# Reading a nanobody's interface with profilin

The target is a profilin, a small actin-binding protein, from the rosid group of flowering plants. The site takes in helices near both ends of its chain, along with neighbouring strand and loop residues.

Target sequence: MSWQTYVDDHLMCDIDGHHLTSAAIVGHDGSVWAQSSNFPQFKPEEIAAIMKDFEEPGSLAPTGLHLGGTKYMVIQGEPGAVIRGKKGSGGVTVKKTGQALIFGIYDEPLTPGQCNMIVERLGDYLIDQGL

Starting nanobody (VHH): QVQLVESGGGVVQPGRSLRLSCAASGFTVSASSMGWYRQAPGKQRELVASIEDFGGYTNYADSVKGRFTISRDNSKNTMYLQMNSLKPEDTAVYYCAKIVPQGGGKVEDYWGQGTQVTVSS

Profilin offers W3, Y6, D9, H10, R121, L122 and Y125 on helices, W33 on a strand, and M1, S2, C13, Q99 and L131 in loops. Numbering runs sequentially along each chain, following no antibody scheme. All structures and binding effects here are computed, and none is measured at the bench.

Every substitution is made in the nanobody. Each trial builds on and is compared with the reference, the best design so far, which at first is the starting sequence.

## 1. G55L, K106G and D109T

G55 in CDR2 grazes profilin's H10. In CDR3, K106 makes a backbone hydrogen bond to the target's W3, and D109 has no lasting contact. How do G55L, K106G and D109T change binding?

They leave predicted binding about as it is, and the reference stays. L55 rests against H10, but the binder's F54 loses its backbone bond to that histidine and D53 its packing on profilin's Y6, so gains and losses may cancel. G106 keeps the bond to W3, which needs no side chain.

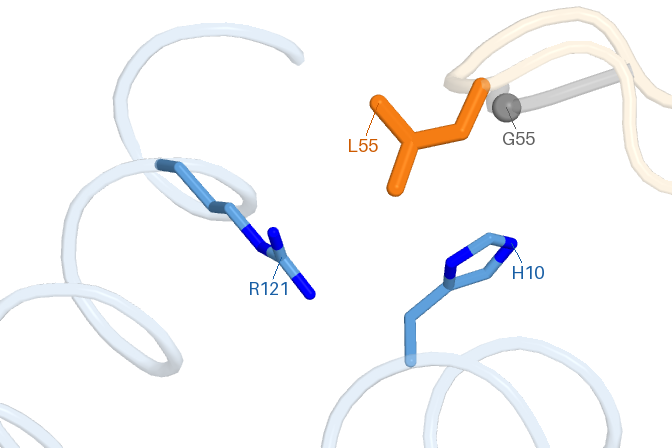
G55L beside profilin's H10 and R121, with the old residue in gray, the new side chain in orange and target residues in blue. Each close-up shows one of several predicted models, with close polar atoms joined by dashes; the text goes by what most predictions agree on, which may be fewer bonds.

## 2. V107T

V107 in CDR3 brushes the target's S2 and W3. In which direction, if any, does V107T move binding?

The prediction shows no real movement, so the reference is unchanged. Threonine, similar in size but polar, only skims profilin's M1. The position is probably too peripheral for this difference to matter.

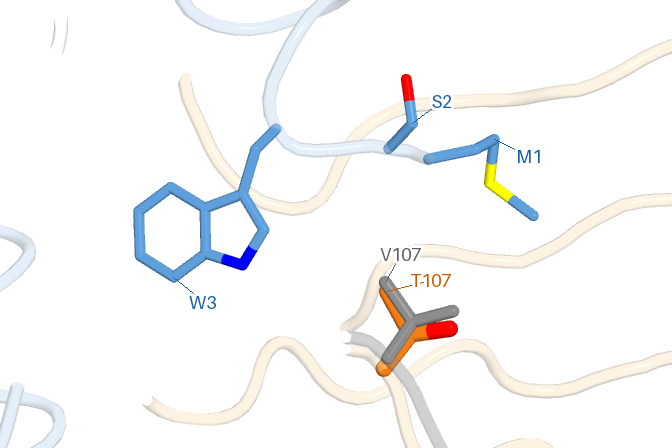
V107T with the target's M1, S2 and W3.

## 3. F54Y, P101L and K106Q

F54 in CDR2 nestles among profilin's H10, R121, L122 and Y125, with a backbone bond to H10. In CDR3, P101 lies against the target's W3 and Y6, and K106 bonds to W3. Would you regret ordering F54Y, P101L and K106Q?

Probably: predicted binding gets worse, and the variant is dropped. Yet Y54 adds a hydrogen bond to the backbone of L122, L101 also reaches profilin's S2, and Q106 keeps the backbone bond. The binder's D53 loses its packing on Y6, but the contacts do not clearly explain the decline.

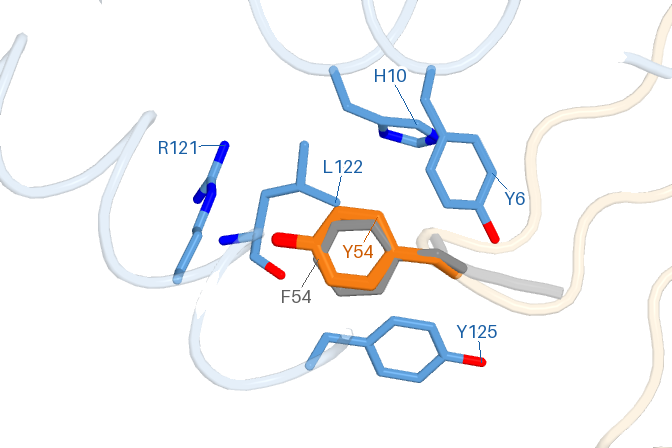
F54Y among the target's Y6, H10, R121, L122 and Y125.

## 4. E52P and D53E

In CDR2, E52 hydrogen-bonds to profilin's H10 and lies against T5 and the like-charged D9. Its neighbour D53 both touches and hydrogen-bonds to the target's Y6 and Y125. What do E52P and D53E do to binding?

They erode it severely in the prediction, and neither is kept. The variant cannot be placed reliably on the target. Proline removes a bonding side chain and constrains the backbone, while glutamate may overshoot the tyrosines. Either could be responsible.

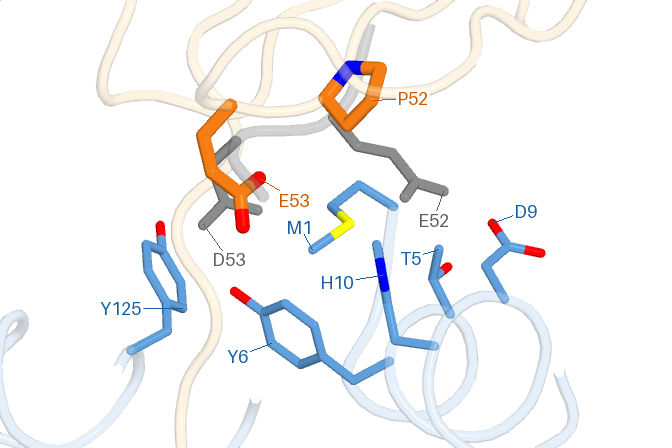
E52P and D53E overlaid on the reference pose, with profilin's M1, T5, Y6, D9, H10 and Y125.

## 5. E52N, F54Y and P101L

The binder's E52 and F54 both engage profilin's H10, while P101 meets the rings of its W3 and Y6. Which way does binding go with E52N, F54Y and P101L?

Steeply downward, by prediction, so the reference holds. N52 still bonds to H10 but trades the target's T5 and D9 for M1. Y54 bonds to profilin's R121 and the L122 backbone while losing its backbone bond to H10. As in trial 3, L101 reaches S2 and D53 stops packing against Y6. The deeper fall casts suspicion on E52N, although the two variants also differ at position 106.

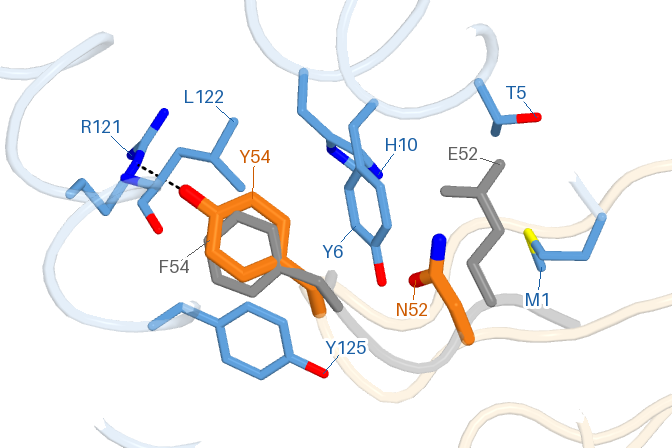
E52N and F54Y with the target's M1, T5, Y6, H10, R121, L122 and Y125.

## 6. F54T, P101I and G103F

F54 fills the space by profilin's H10 and Y125, P101 covers its W3 and Y6, and G103 in CDR3 just reaches its W33, Q99 and L131. Would F54T, P101I and G103F be an order to regret?

Very likely: computed binding is far worse, and the set is discarded. No dependable pose emerges. Threonine may be too small to replace the ring at 54, or the added bulk may crowd CDR3, but these effects cannot be separated.

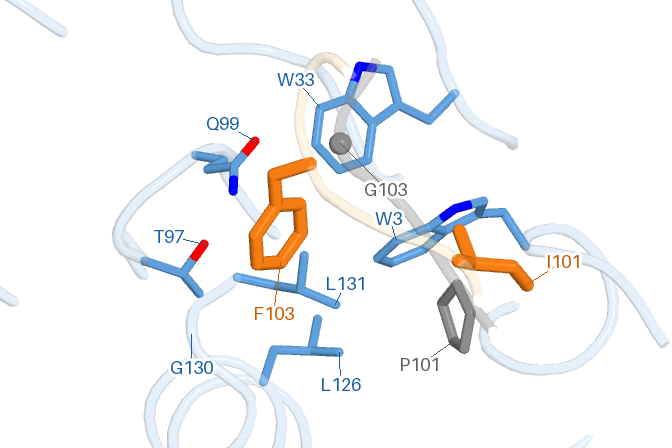
P101I and G103F overlaid on the reference pose, near target residues including W3, W33, Q99 and L131.

## 7. E52H, D53I and G105W

E52 and D53 supply hydrogen bonds to profilin's H10, Y6 and Y125, while G105 in CDR3 lightly touches its W3 and W33. How is binding affected by E52H, D53I and G105W?

It is predicted to weaken greatly, and the reference remains. The model settles on no trustworthy arrangement. Isoleucine cannot make aspartate's side-chain hydrogen bonds, and tryptophan needs far more room than glycine, so there may be several causes.

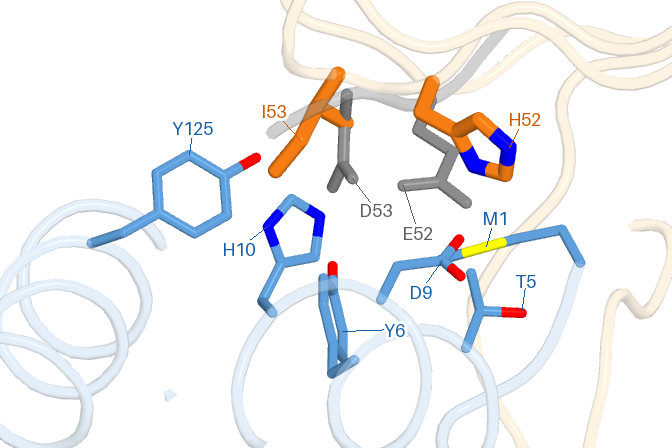
E52H and D53I superimposed on the reference pose, with profilin's M1, T5, Y6, D9, H10 and Y125.

## 8. G105I

G105 sits at the edge of the target's tryptophans W3 and W33. In which direction does G105I alone take binding?

Sharply downward in the prediction, so glycine stays. The binder's placement becomes uncertain, and here one substitution accounts for it. The loop may lack room for a side chain, or may need a backbone shape that only glycine adopts easily.

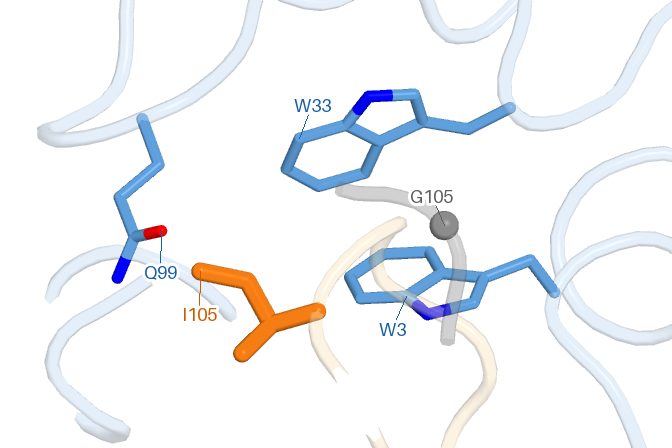
G105I overlaid on the reference pose, with the target's W3, W33 and Q99.

## 9. D53Y

D53 in CDR2 hydrogen-bonds to profilin's Y6 and Y125 and lies against both. Is D53Y a substitution you would regret?

Probably: modelled binding becomes much worse, and aspartate is retained. No convincing pose is found. A short carboxylate is well suited to accepting bonds from tyrosine hydroxyls, and a long aromatic side chain probably cannot match that geometry.

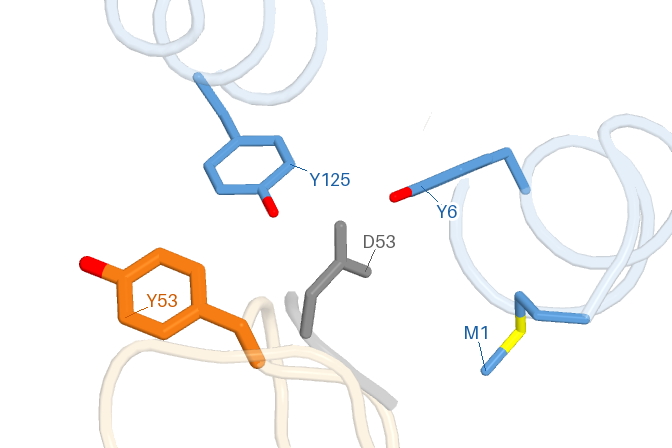
D53Y with profilin's M1, Y6 and Y125.

## 10. Y57K, P101F and G103A

Y57 in CDR2 leans on the target's D9. In CDR3, P101 contacts profilin's W3 and Y6, and G103 skirts its W33, Q99 and L131. How do Y57K, P101F and G103A change binding?

They boost predicted binding, and this variant becomes the reference. K57 forms a salt bridge with D9, F101 spreads across the target's M1, S2, W3 and Y6, and A103 settles against W33 and Q99. Opposite charges, a ring among rings and a methyl in a small gap could each help, but none is tested alone.

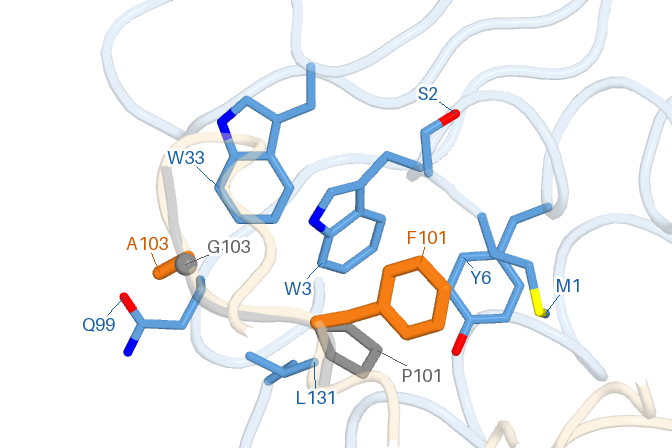
P101F and G103A with the target's M1, S2, W3, Y6, W33, Q99 and L131.

## 11. E52R, D53I and A103Y

In the new reference, E52 touches profilin's M1, T5 and D9 and bonds to H10. D53 holds the target's Y6 and Y125, and A103 meets its W33 and Q99. Where does binding move with E52R, D53I and A103Y?

Far downward, as computed, and none is carried forward. There is no reliable pose to inspect. Arginine might seem a natural partner for D9, but any benefit is apparently outweighed, perhaps by its bulk, the loss of D53's bonds or crowding at 103.

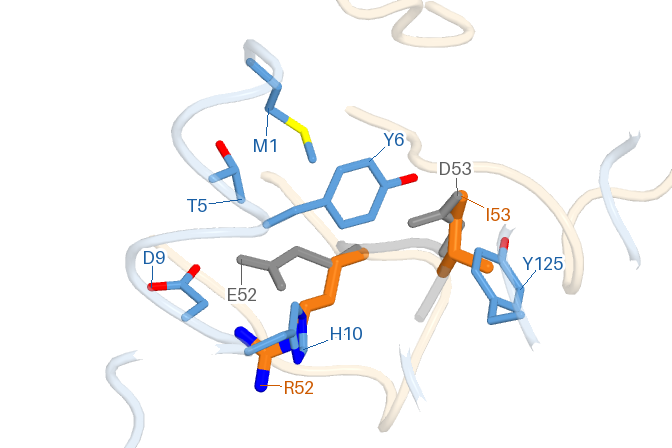
E52R and D53I overlaid on the reference pose, with profilin's M1, T5, Y6, D9, H10 and Y125.

## 12. G105F

G105 in CDR3 still makes only glancing contact with the target's W3 and W33. Would you be sorry to have ordered G105F?

Most likely: expected binding is far poorer, and the reference stands. The complex can no longer be modelled with confidence. An aromatic ring fares as the branched isoleucine does, strengthening the inference that this position needs glycine's small size or flexibility.

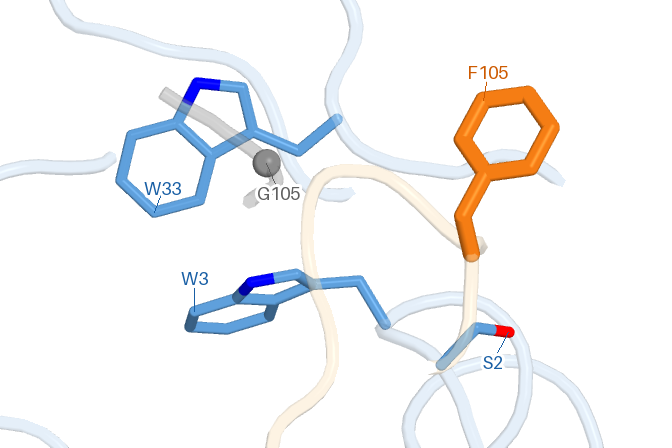
G105F superimposed on the reference pose, with the target's S2, W3 and W33.

## 13. Q102L

Q102 in CDR3 makes a backbone hydrogen bond to profilin's W3. What does Q102L do to binding?

It strengthens predicted binding and joins the reference. L102 keeps the same bond and gains no steady contact, so the contacts do not explain the improvement. Leucine might favor a suitable loop shape, but that is conjecture.

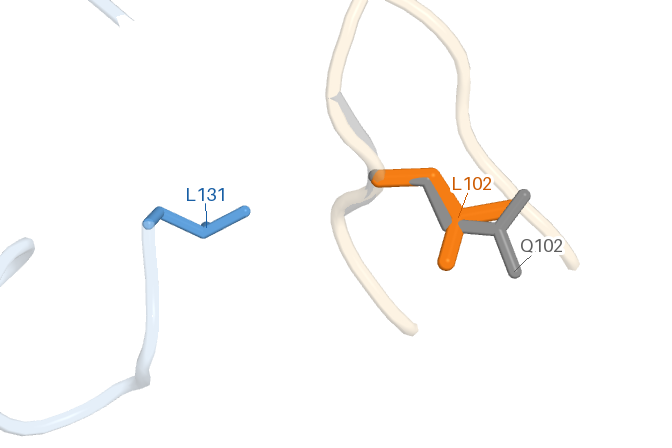
Q102L with profilin's L131.

## 14. F54K and G104T

F54 in CDR2 lies among the target's H10, R121, L122 and Y125, and G104 in CDR3 grazes its W33. Which way do F54K and G104T send binding?

A long way down in the prediction, and both are set aside. With no secure pose, the reasons are inferred: lysine would replace aromatic packing with a positive charge near R121, and threonine could strain the glycine-rich loop.

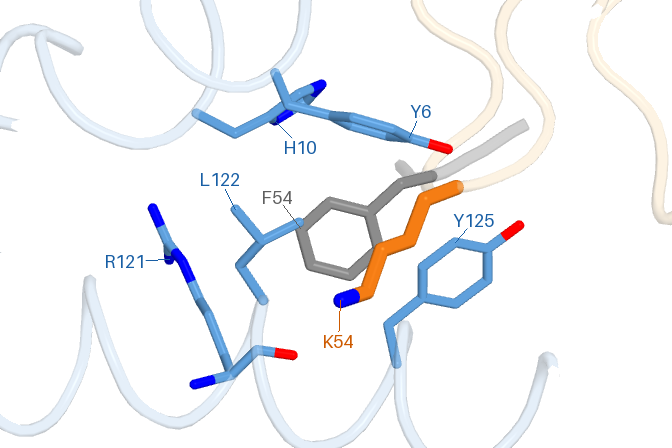
F54K overlaid on the reference pose, with the target's Y6, H10, R121, L122 and Y125.

## 15. G55L and I99T

G55 in CDR2 now has no consistent contact with profilin, while I99 in CDR3 rests on the target's M1. Would you regret ordering G55L and I99T?

No: predicted binding improves, and the pair enters the reference. L55 presses against profilin's H10, and T99 stays on M1. Elsewhere, the binder's framework Y37 bonds to the M1 backbone and its N59 to the target's D9. E52 gains packing on H10 and leaves D9, plausibly easing repulsion, while D53 loses its packing on Y6. G55L also appears in the neutral trial 1, but in different company, so neither substitution can claim the gain alone.

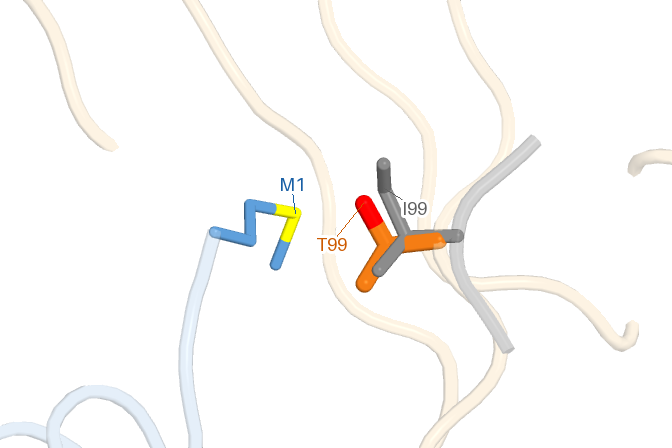
I99T with the target's M1.

## What profilin wants from a binder

The best design comes from trial 15 and carries G55L, Y57K, I99T, P101F, Q102L and G103A. It is predicted to bind far better than the start, with a confidently modelled interface.

Final sequence: QVQLVESGGGVVQPGRSLRLSCAASGFTVSASSMGWYRQAPGKQRELVASIEDFLGKTNYADSVKGRFTISRDNSKNTMYLQMNSLKPEDTAVYYCAKTVFLAGGKVEDYWGQGTQVTVSS

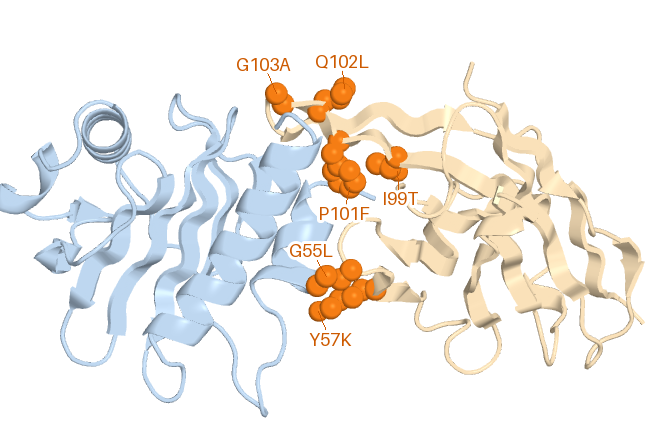
The whole final complex, with profilin in pale blue, the nanobody in pale orange and side chains that differ from the start as orange spheres.

In CDR2, the predictions favor glutamate at 52 bonding to profilin's H10, a short aspartate at 53 bonding to Y6 and Y125, and phenylalanine at 54 against H10, R121, L122 and Y125. Alongside them, leucine at 55 covers H10, and lysine at 57 and asparagine at 59 engage the target's D9. In the final model, the lysine bonds to D9's backbone instead of forming the earlier salt bridge.

In CDR3, they favor a combination of threonine at 99 on profilin's M1, an aromatic ring at 101 over W3 and Y6, and a small alanine at 103 against W33 and Q99. Positions 102 and 106 hold W3 through backbone bonds, with leucine preferred to glutamine at 102.

The predictions argue most directly against bulk at binder positions 53 and 105. Every variant that alters 52, 54 or 104, or puts a ring at 103, also fares worse, though always alongside other substitutions. They favor keeping E52, D53 and F54 intact, leaving G104 and G105 as glycine, and building contact around them.